Student: What surface of the target does the binder cover?

Tutor: A hydrophobic patch formed mostly by helices, bordered by acidic loops and both ends of the chain. The target is a histidine kinase from Haliea sp., possibly just one domain of it.

Student: Here is the target sequence: MSDVSEQELRENFDHFDRNGDGKIELKEFAALLEGLDALEPGEDPQVGFQAIDSDGSGVVEFDEFVAWFQDR

And here is the starting design, a 93-residue minibinder: SLSFREFAELGLRIARSIVKKGLSVEDYEEISKNVVVFPIRDDNGNVKLIIIIERDRKGIRIKYEKAESMSEKEAERLAMKFKFKFQWRLLQQ

A model of the two together, with the target as the first chain:
Amino acid sequence: MSDVSEQELRENFDHFDRNGDGKIELKEFAALLEGLDALEPGEDPQVGFQAIDSDGSGVVEFDEFVAWFQDR
Amino acid sequence: SLSFREFAELGLRIARSIVKKGLSVEDYEEISKNVVVFPIRDDNGNVKLIIIIERDRKGIRIKYEKAESMSEKEAERLAMKFKFKFQWRLLQQ
Repeated sequence: MSDVSEQELRENFDHFDRNGDGKIELKEFAALLEGLDALEPGEDPQVGFQAIDSDGSGVVEFDEFVAWFQDR
Repeated sequence: SLSFREFAELGLRIARSIVKKGLSVEDYEEISKNVVVFPIRDDNGNVKLIIIIERDRKGIRIKYEKAESMSEKEAERLAMKFKFKFQWRLLQQ
């Protein structure tokens, strides 16, 4: 029995982190969600994005993303 | 927040959504009041992967167990996709 690691998540995040600075904006985050088939029809990803973007910076950092993903 | 049955039903819907041709999910199985599993089977009925949701006072934990015939990479990919979608749905509450 294995815990779900962050490795696959990192690979997906890095695909959309075009300049390699560990940050993606809402537009890139929405593309990530589409690639994971995580959005329902008509869903606005901004609500969830804002919940993960805890400091309100307008970008999601990988550390914020991992903290949310590994949060129980 | 969701009841245990609602967690299980959400998990079943998500487990079905992440499998592709050759794999299927028939139903969830309640192991205990705090543990539900989602067996993923091939076309012959053989279990290839089990997604596990455990609940305790701190929240939920998602784990998996794979058959030897399934590569670790494929198992990690499916388990990550399940966990991401499950947590994303909960975030939309």

What kind of evidence are we discussing?

Tutor: Every structure and binding outcome here comes from a computer prediction, and none is measured. Each design is compared with the working design, the best so far.

Student: We begin with p.Tyr64Leu, p.Arg77Pro and p.Gln87Glu. Binder Tyr64 lies against target Ser2 and Val4, Arg77 grazes target Glu8, and Gln87 hydrogen-bonds to the backbone of target Trp68 and Phe69. What happens?

Tutor: Predicted affinity falls sharply, and no reliable complex emerges. Proline may disrupt the binder's second helix, and glutamate may be repelled by this acidic target, but the effects cannot be separated.

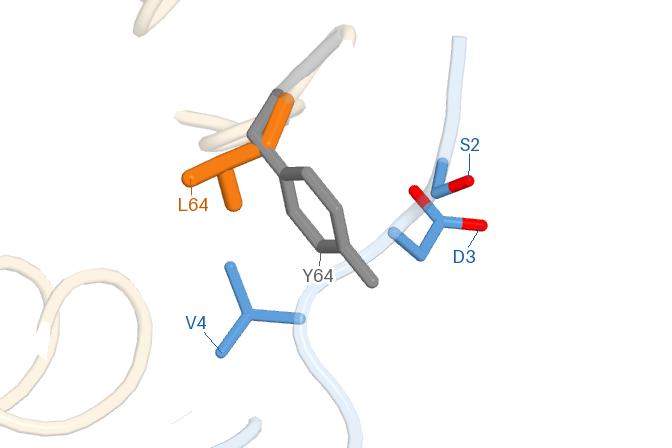
The p.Tyr64Leu site beside target Ser2, Asp3 and Val4, with the old side chain gray, the new one orange and target residues blue. Only one of the repeated predictions is pictured each time, with dashes for its possible hydrogen bonds; a bond that most other predictions lack is treated as absent in the text.

Student: What about p.Trp88Leu with p.Leu91Ala? In that second helix, Trp88 nestles among target Phe29, Leu33, Ala38, Leu39, Gly48 and Trp68, while Leu91 meets target Gly48, Ala51, Ile52 and Trp68.

Tutor: This design is far less likely to bind, by the model, and its placement is uncertain. Shrinking both side chains probably leaves the hydrophobic patch underfilled.

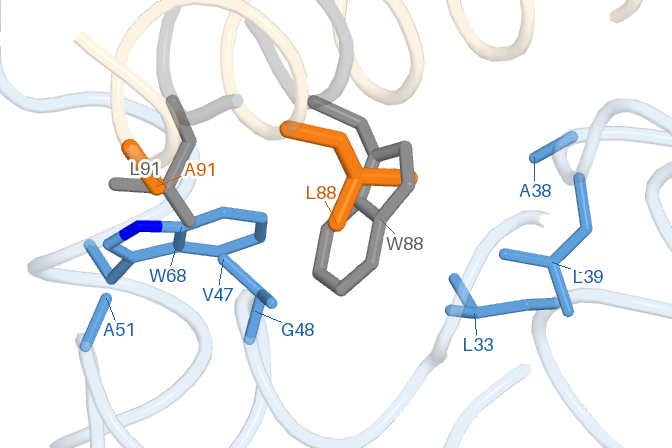
Mutations p.Trp88Leu and p.Leu91Ala near target Leu33, Ala51 and Trp68.

Student: And p.Lys63Arg? Lys63, on the binder's fourth strand, touches target Met1 and Ser2.

Tutor: It is expected to reduce affinity. Arginine keeps target Met1 and forms a salt bridge with Asp3, but binder Tyr64 loses target Val4, and binder Lys83 loses its hydrogen bond to target Gln70. Those losses may outweigh the gain in this setting.

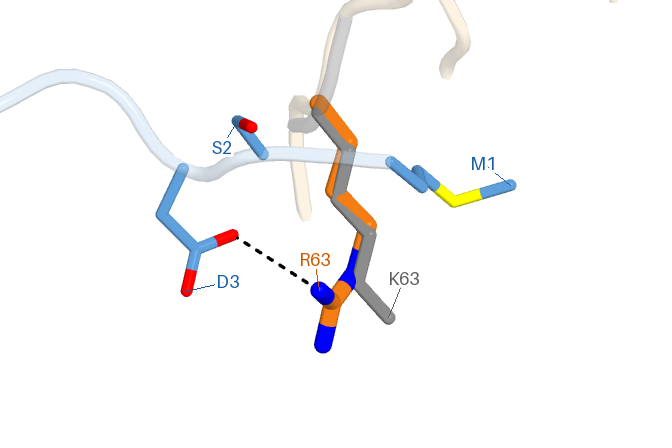
Mutation p.Lys63Arg with target Met1, Ser2 and Asp3.

Student: Binder Asp56, in a loop, forms a salt bridge with target Arg72. How does p.Asp56Thr fare?

Tutor: It underperforms in silico. Threonine makes no lasting contact, presumably because it lacks the charge that attracts the target's terminal arginine. The working design keeps Asp56.

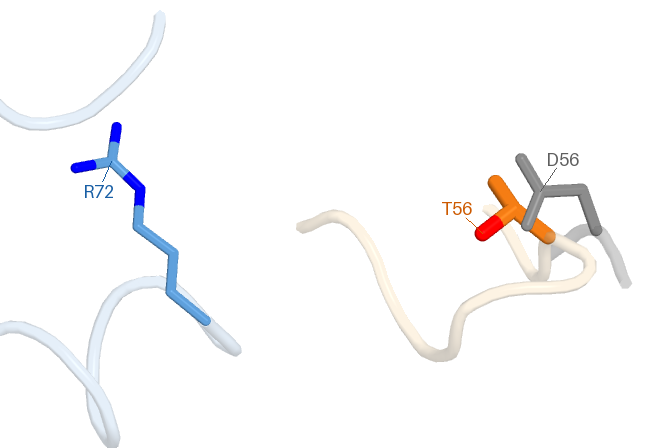
Mutation p.Asp56Thr with target Arg72.

Student: Consider p.Phe84Glu. Binder Phe84, in the second helix, is surrounded by target Leu9, Leu33, Leu36, Ala38, Phe65, Trp68 and Phe69.

Tutor: Predicted affinity drops steeply, with no dependable binding arrangement. The likely cause is that a greasy pocket loses its ring and is offered a charge that is costly to bury.

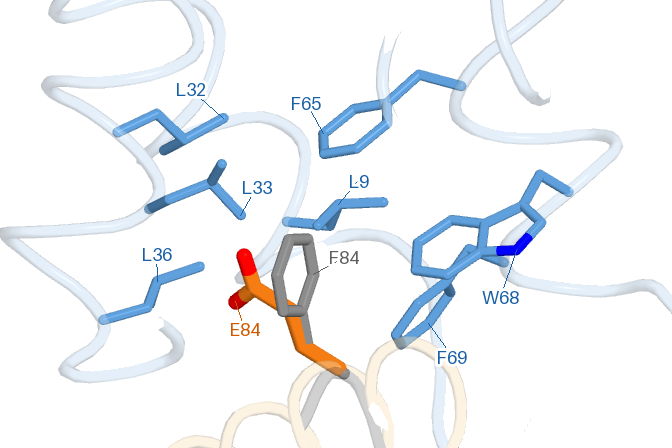
The p.Phe84Glu site among target Leu9, Leu33, Phe65 and Phe69.

Student: What does p.Gln87Lys do? Binder Gln87 rests on target Trp68 and hydrogen-bonds to the backbone there and at Phe69.

Tutor: It is predicted to bind more tightly and becomes the working design. Lysine bonds to the backbone of target Trp68 and Asp71 while lying along Trp68 and Phe69. Its positive tip plausibly suits the carbonyl oxygens where that target helix ends.

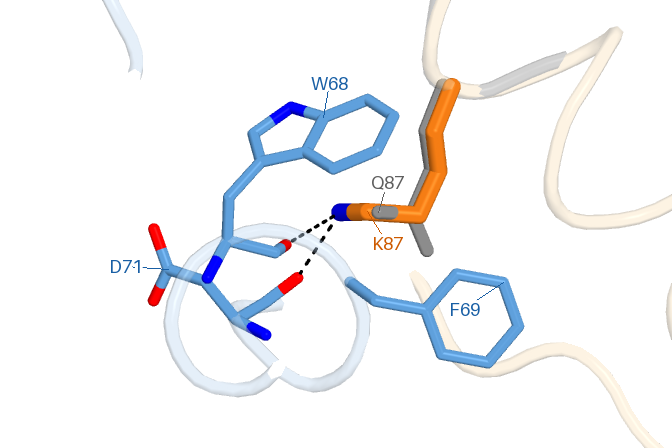
Mutation p.Gln87Lys with target Trp68, Phe69 and Asp71.

Student: Now p.Lys83Glu with p.Leu91Lys. Binder Lys83 touches target Val4 and hydrogen-bonds to Gln70 and the Phe69 backbone. Leu91 covers target Ala51, Ile52 and Trp68.

Tutor: The pair is expected to reduce affinity greatly, and the model cannot settle on a complex. Glutamate cannot donate lysine's hydrogen bonds, and a charge at binder position 91 would face nonpolar residues. Either could be responsible.

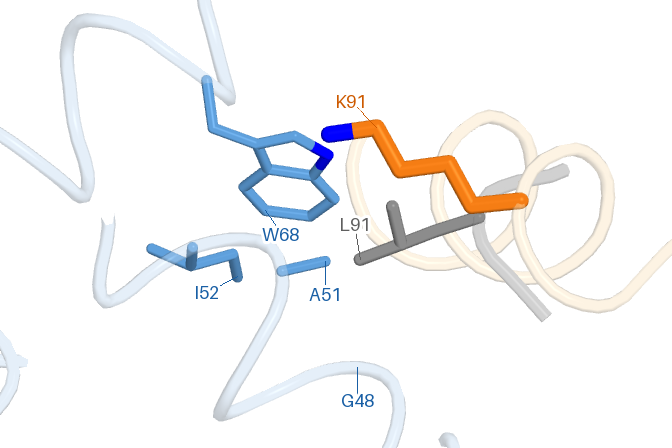
The p.Leu91Lys site beside target Gly48, Ala51, Ile52 and Trp68.

Student: How about p.Arg77Tyr with p.Met80Phe? Binder Arg77 only brushes target Glu8, and Met80 currently contacts target Glu8, Leu9 and Leu36.

Tutor: Predicted affinity rises, so both join the working design. Tyr77 remains marginal, while Phe80 keeps methionine's partners and also reaches target Phe69. Binder Phe84 gains target Leu32, and binder Gln92 gains target Asp44 and Pro45. Better filling by the phenyl ring is plausible, though neither mutation is tested alone.

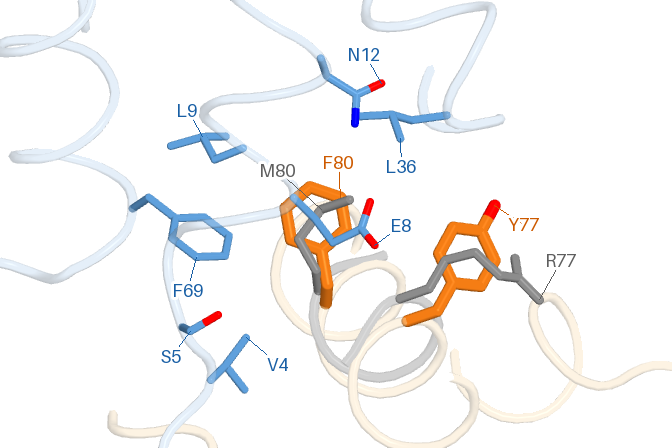
Mutations p.Met80Phe and p.Arg77Tyr near target Glu8, Leu9, Leu36 and Phe69.

Student: Suppose we combine p.Lys63Arg and p.Trp88Leu. Binder Lys63 now touches only target Met1. Trp88 spans target Phe29, Leu33, Ala38, Pro45, Gly48 and Trp68, and hydrogen-bonds to Glu43.

Tutor: That design is predicted to bind more weakly. Arg63 extends to target Ser2 and Asp3, but Leu88 retains only target Trp68. The emptied pocket seems the likelier cause.

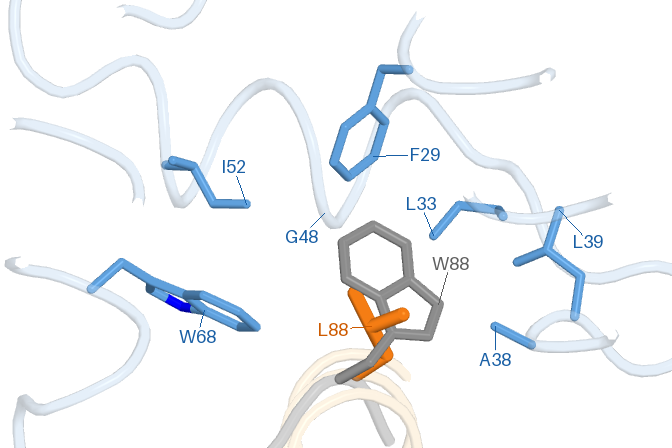
Mutation p.Trp88Leu near target Phe29, Leu33 and Trp68.

Student: At the binder's C-terminal end, what about p.Arg89Tyr and p.Gln92His? Arg89 forms salt bridges with target Glu40 and Glu43. Gln92 touches target Pro45 and hydrogen-bonds to Glu43 and the backbone of Asp44 and Gly48.

Tutor: Predicted affinity falls. Tyr89 finds no stable partner. His92 keeps the bond to target Glu43 and touches Val47, but loses the backbone bonds. This acidic loop probably prefers the original charge and hydrogen-bond donors.

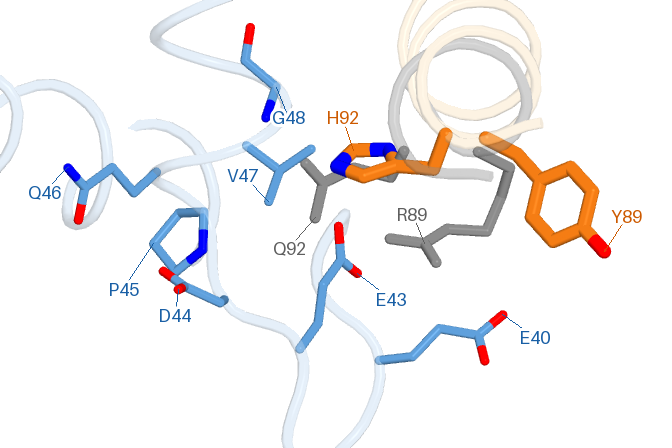
Mutations p.Gln92His and p.Arg89Tyr beside target Glu40, Glu43, Asp44 and Val47.

Student: Take p.Lys63Val, p.Tyr64Leu and p.Leu91Trp together. Binder Lys63 meets target Met1, Tyr64 lies on target Ser2 and Val4, and Leu91 fits against target Gly48, Ala51, Ile52 and Trp68.

Tutor: They underperform by a wide margin in silico. Val63 shifts to target Ser2, Leu64 keeps only a backbone bond to that serine, and Trp91 contacts just target Ala51. Tryptophan may be too bulky for leucine's place, although the strand's losses could matter too.

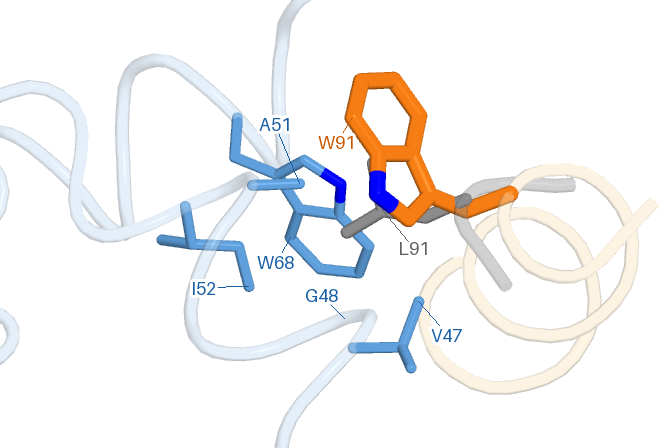
Mutation p.Leu91Trp near target Gly48, Ala51, Ile52 and Trp68.

Student: And p.Tyr64Glu with p.Lys83Arg? Binder Tyr64 pairs its backbone with target Ser2 and touches Val4. Lys83 also touches target Val4, and bonds to Phe69 and Gln70.

Tutor: This design is predicted to bind much more weakly. Glu64 disengages, while Arg83 rests on target Phe69 without the hydrogen bonds. Preserving a charge evidently need not preserve geometry, and glutamate may be unwelcome near the target's acidic N-terminal segment.

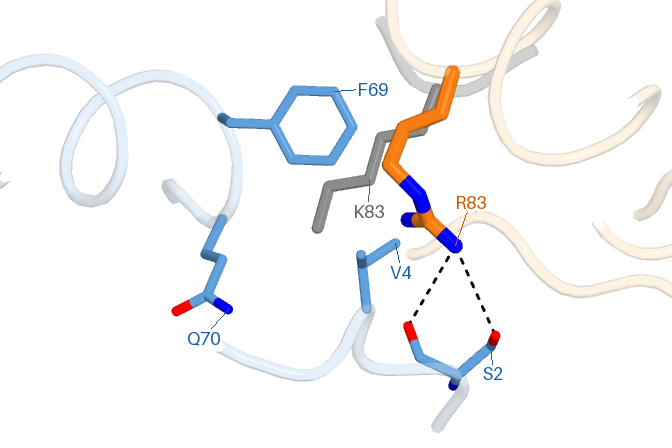
Mutation p.Lys83Arg with target Val4, Phe69 and Gln70.

Student: What of p.Phe80Gln, p.Phe84Tyr and p.Lys85Arg? Both binder phenylalanines contact target Leu9, Leu36 and Phe69, and Lys85 has a salt bridge and a backbone bond with target Asp37.

Tutor: Binding becomes far less likely, by the model, which offers no trustworthy complex. Glutamine and tyrosine's hydroxyl would bring polarity into the hydrophobic patch. That is a reasonable explanation, but arginine's share is unknown.

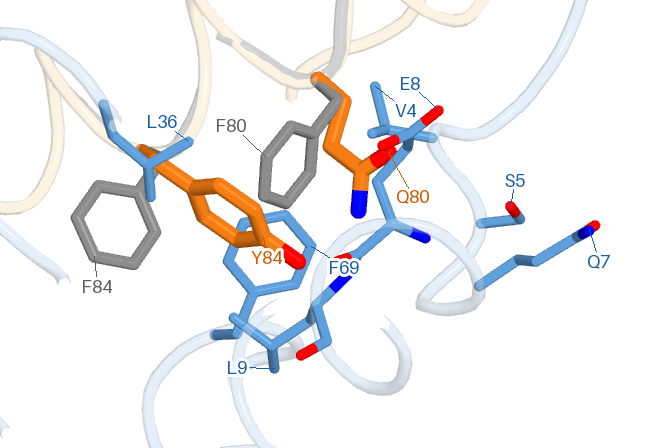
The p.Phe84Tyr and p.Phe80Gln sites near target Leu9, Leu36 and Phe69.

Student: Then there are p.Ile60Tyr, p.Phe80Leu and p.Lys83Leu. Binder Ile60, on the fourth strand, has no regular target partner. Phe80 covers target Leu9 and Phe69, and Lys83 bonds to target Phe69 and Gln70.

Tutor: Predicted affinity plunges, and the binder's position is unresolved. Leucine would fill less space at position 80 and offer no side-chain hydrogen bonds at 83. Tyr60 might also disturb the binder's fold.

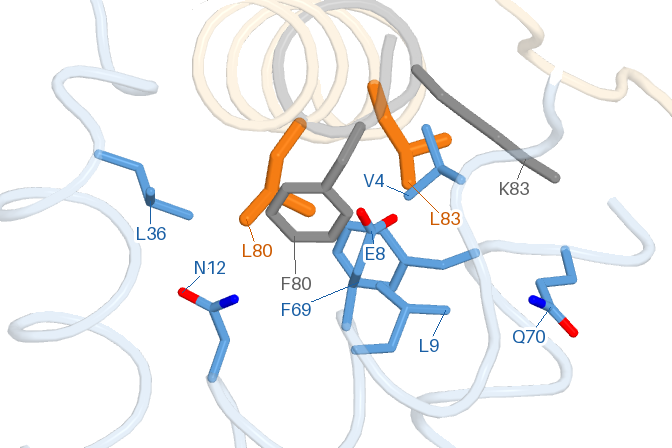
Mutations p.Phe80Leu and p.Lys83Leu near target Leu9, Phe69 and Gln70.

Student: What does p.Trp88Leu do alone? The binder's tryptophan reaches from target Phe29 and Leu33 to Pro45 and Trp68, and bonds to Glu43.

Tutor: It is expected to reduce affinity. Again leucine touches only target Trp68, and binder Phe84 loses target Leu9. With the mutation isolated, we can infer that leucine is a poor substitute for the broad, hydrogen-bonding indole ring.

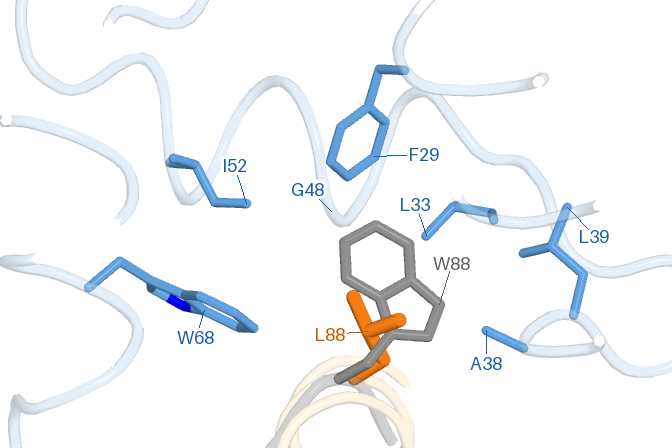
Mutation p.Trp88Leu among target Phe29, Leu33, Ala38 and Trp68.

Student: How do p.Ile60Val, p.Tyr77Val and p.Phe80Arg fare? Binder Ile60 has no persistent contact, Tyr77 skims target Glu8, and Phe80 sits against target Glu8, Leu9, Leu36 and Phe69.

Tutor: They underperform severely in silico, yielding no credible docked structure. Even with target Glu8 nearby, arginine would place a charge against nonpolar side chains. That is my main suspect, though the valines may contribute.

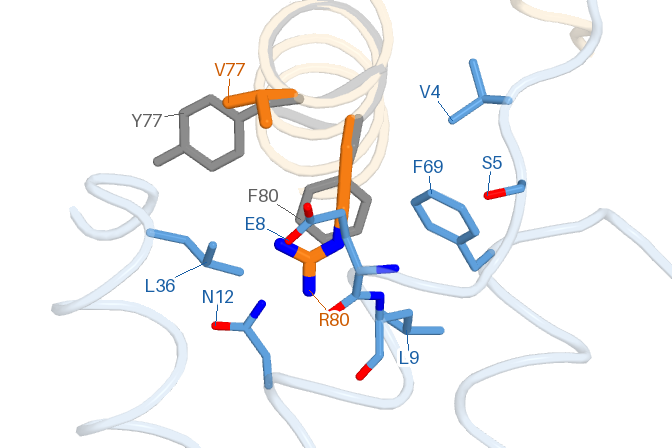
Mutations p.Phe80Arg and p.Tyr77Val near target Glu8, Leu9, Leu36 and Phe69.

Student: What about p.Arg41Lys, p.Lys63Arg and p.Tyr77His? Binder Arg41, on the second strand, has no consistent target contact, Lys63 touches target Met1, and Tyr77 skims target Glu8.

Tutor: Together they are expected to enhance affinity, and all enter the working design. Lys41 stays uninvolved, Arg63 spreads across target Met1, Ser2 and Asp3, and His77 lies against target Glu8 and hydrogen-bonds to it. That bond may help, but no single mutation earns the credit, especially since p.Lys63Arg alone lowers predicted affinity in the starting design.

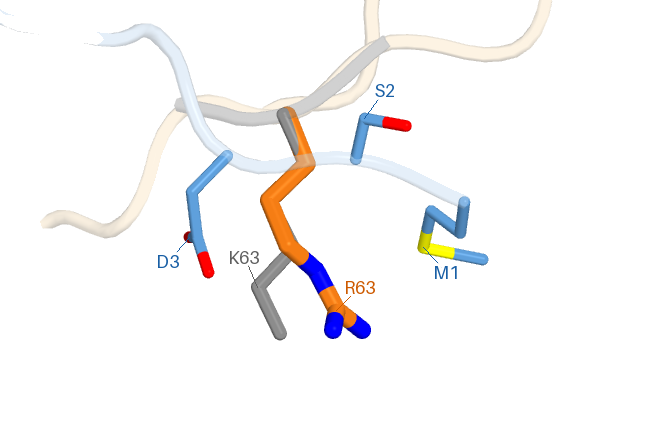
Mutation p.Lys63Arg beside target Met1, Ser2 and Asp3.

Student: Consider p.Ile52Phe, p.Ile62Leu and p.Arg89Ala. On the binder's strands, Ile52 contacts target Met1 and Ile62 grazes target Asp3 and Val4. Arg89 pairs with target Glu40 and Glu43.

Tutor: Predicted affinity falls a long way. Phe52 still meets target Met1 and Leu62 remains peripheral, but Ala89 loses both glutamates. Binder Arg61 and Arg63 also let go of target Asp3. Lost charge pairing probably contributes, perhaps alongside shifts in the strands.

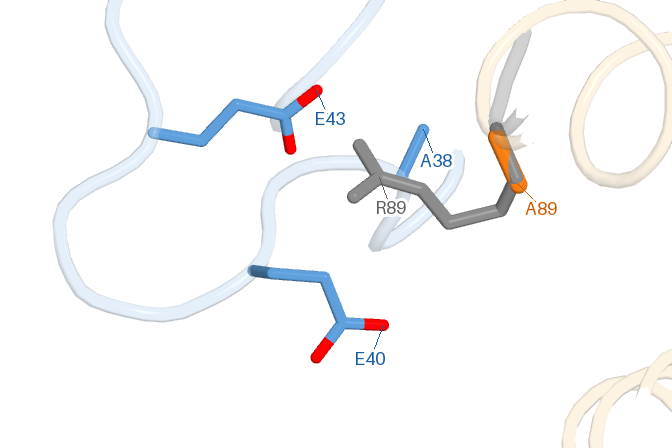
Mutation p.Arg89Ala near target Ala38, Glu40 and Glu43.

Student: Which design comes out best overall?

Tutor: The one carrying p.Arg41Lys, p.Lys63Arg, p.Arg77His, p.Met80Phe and p.Gln87Lys relative to the start. It is predicted to bind far more tightly than the starting design, with a confidently modelled interface.

Its sequence is: SLSFREFAELGLRIARSIVKKGLSVEDYEEISKNVVVFPIKDDNGNVKLIIIIERDRKGIRIRYEKAESMSEKEAEHLAFKFKFKFKWRLLQQ

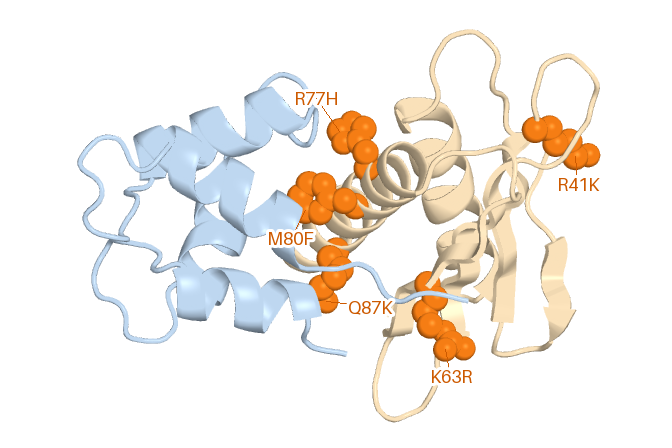
The whole final complex, with the target pale blue, the binder pale orange and side chains that differ from the start as orange spheres.

Student: So what does this target want from a binder?

Tutor: The predictions favor a helix that fills the hydrophobic patch with Phe80, Phe84, Trp88 and Leu91. Around that core, they favor positive or hydrogen-bonding binder residues: Lys83 and Lys87 at the end of the target's last helix, Lys85, Arg89 and Gln92 along its acidic loop, and His77 beside its Glu8. At the edges, binder Tyr64 holds the target's N-terminal segment and binder Asp56 pairs with target Arg72.

They argue against putting charge in the core, shrinking its aromatic rings, enlarging Leu91 or removing the salt bridges at binder positions 56 and 89. The evidence is most direct at positions 56, 84, 87 and 88, where single mutations isolate the effect, while the other preferences rest on contacts and combined mutations.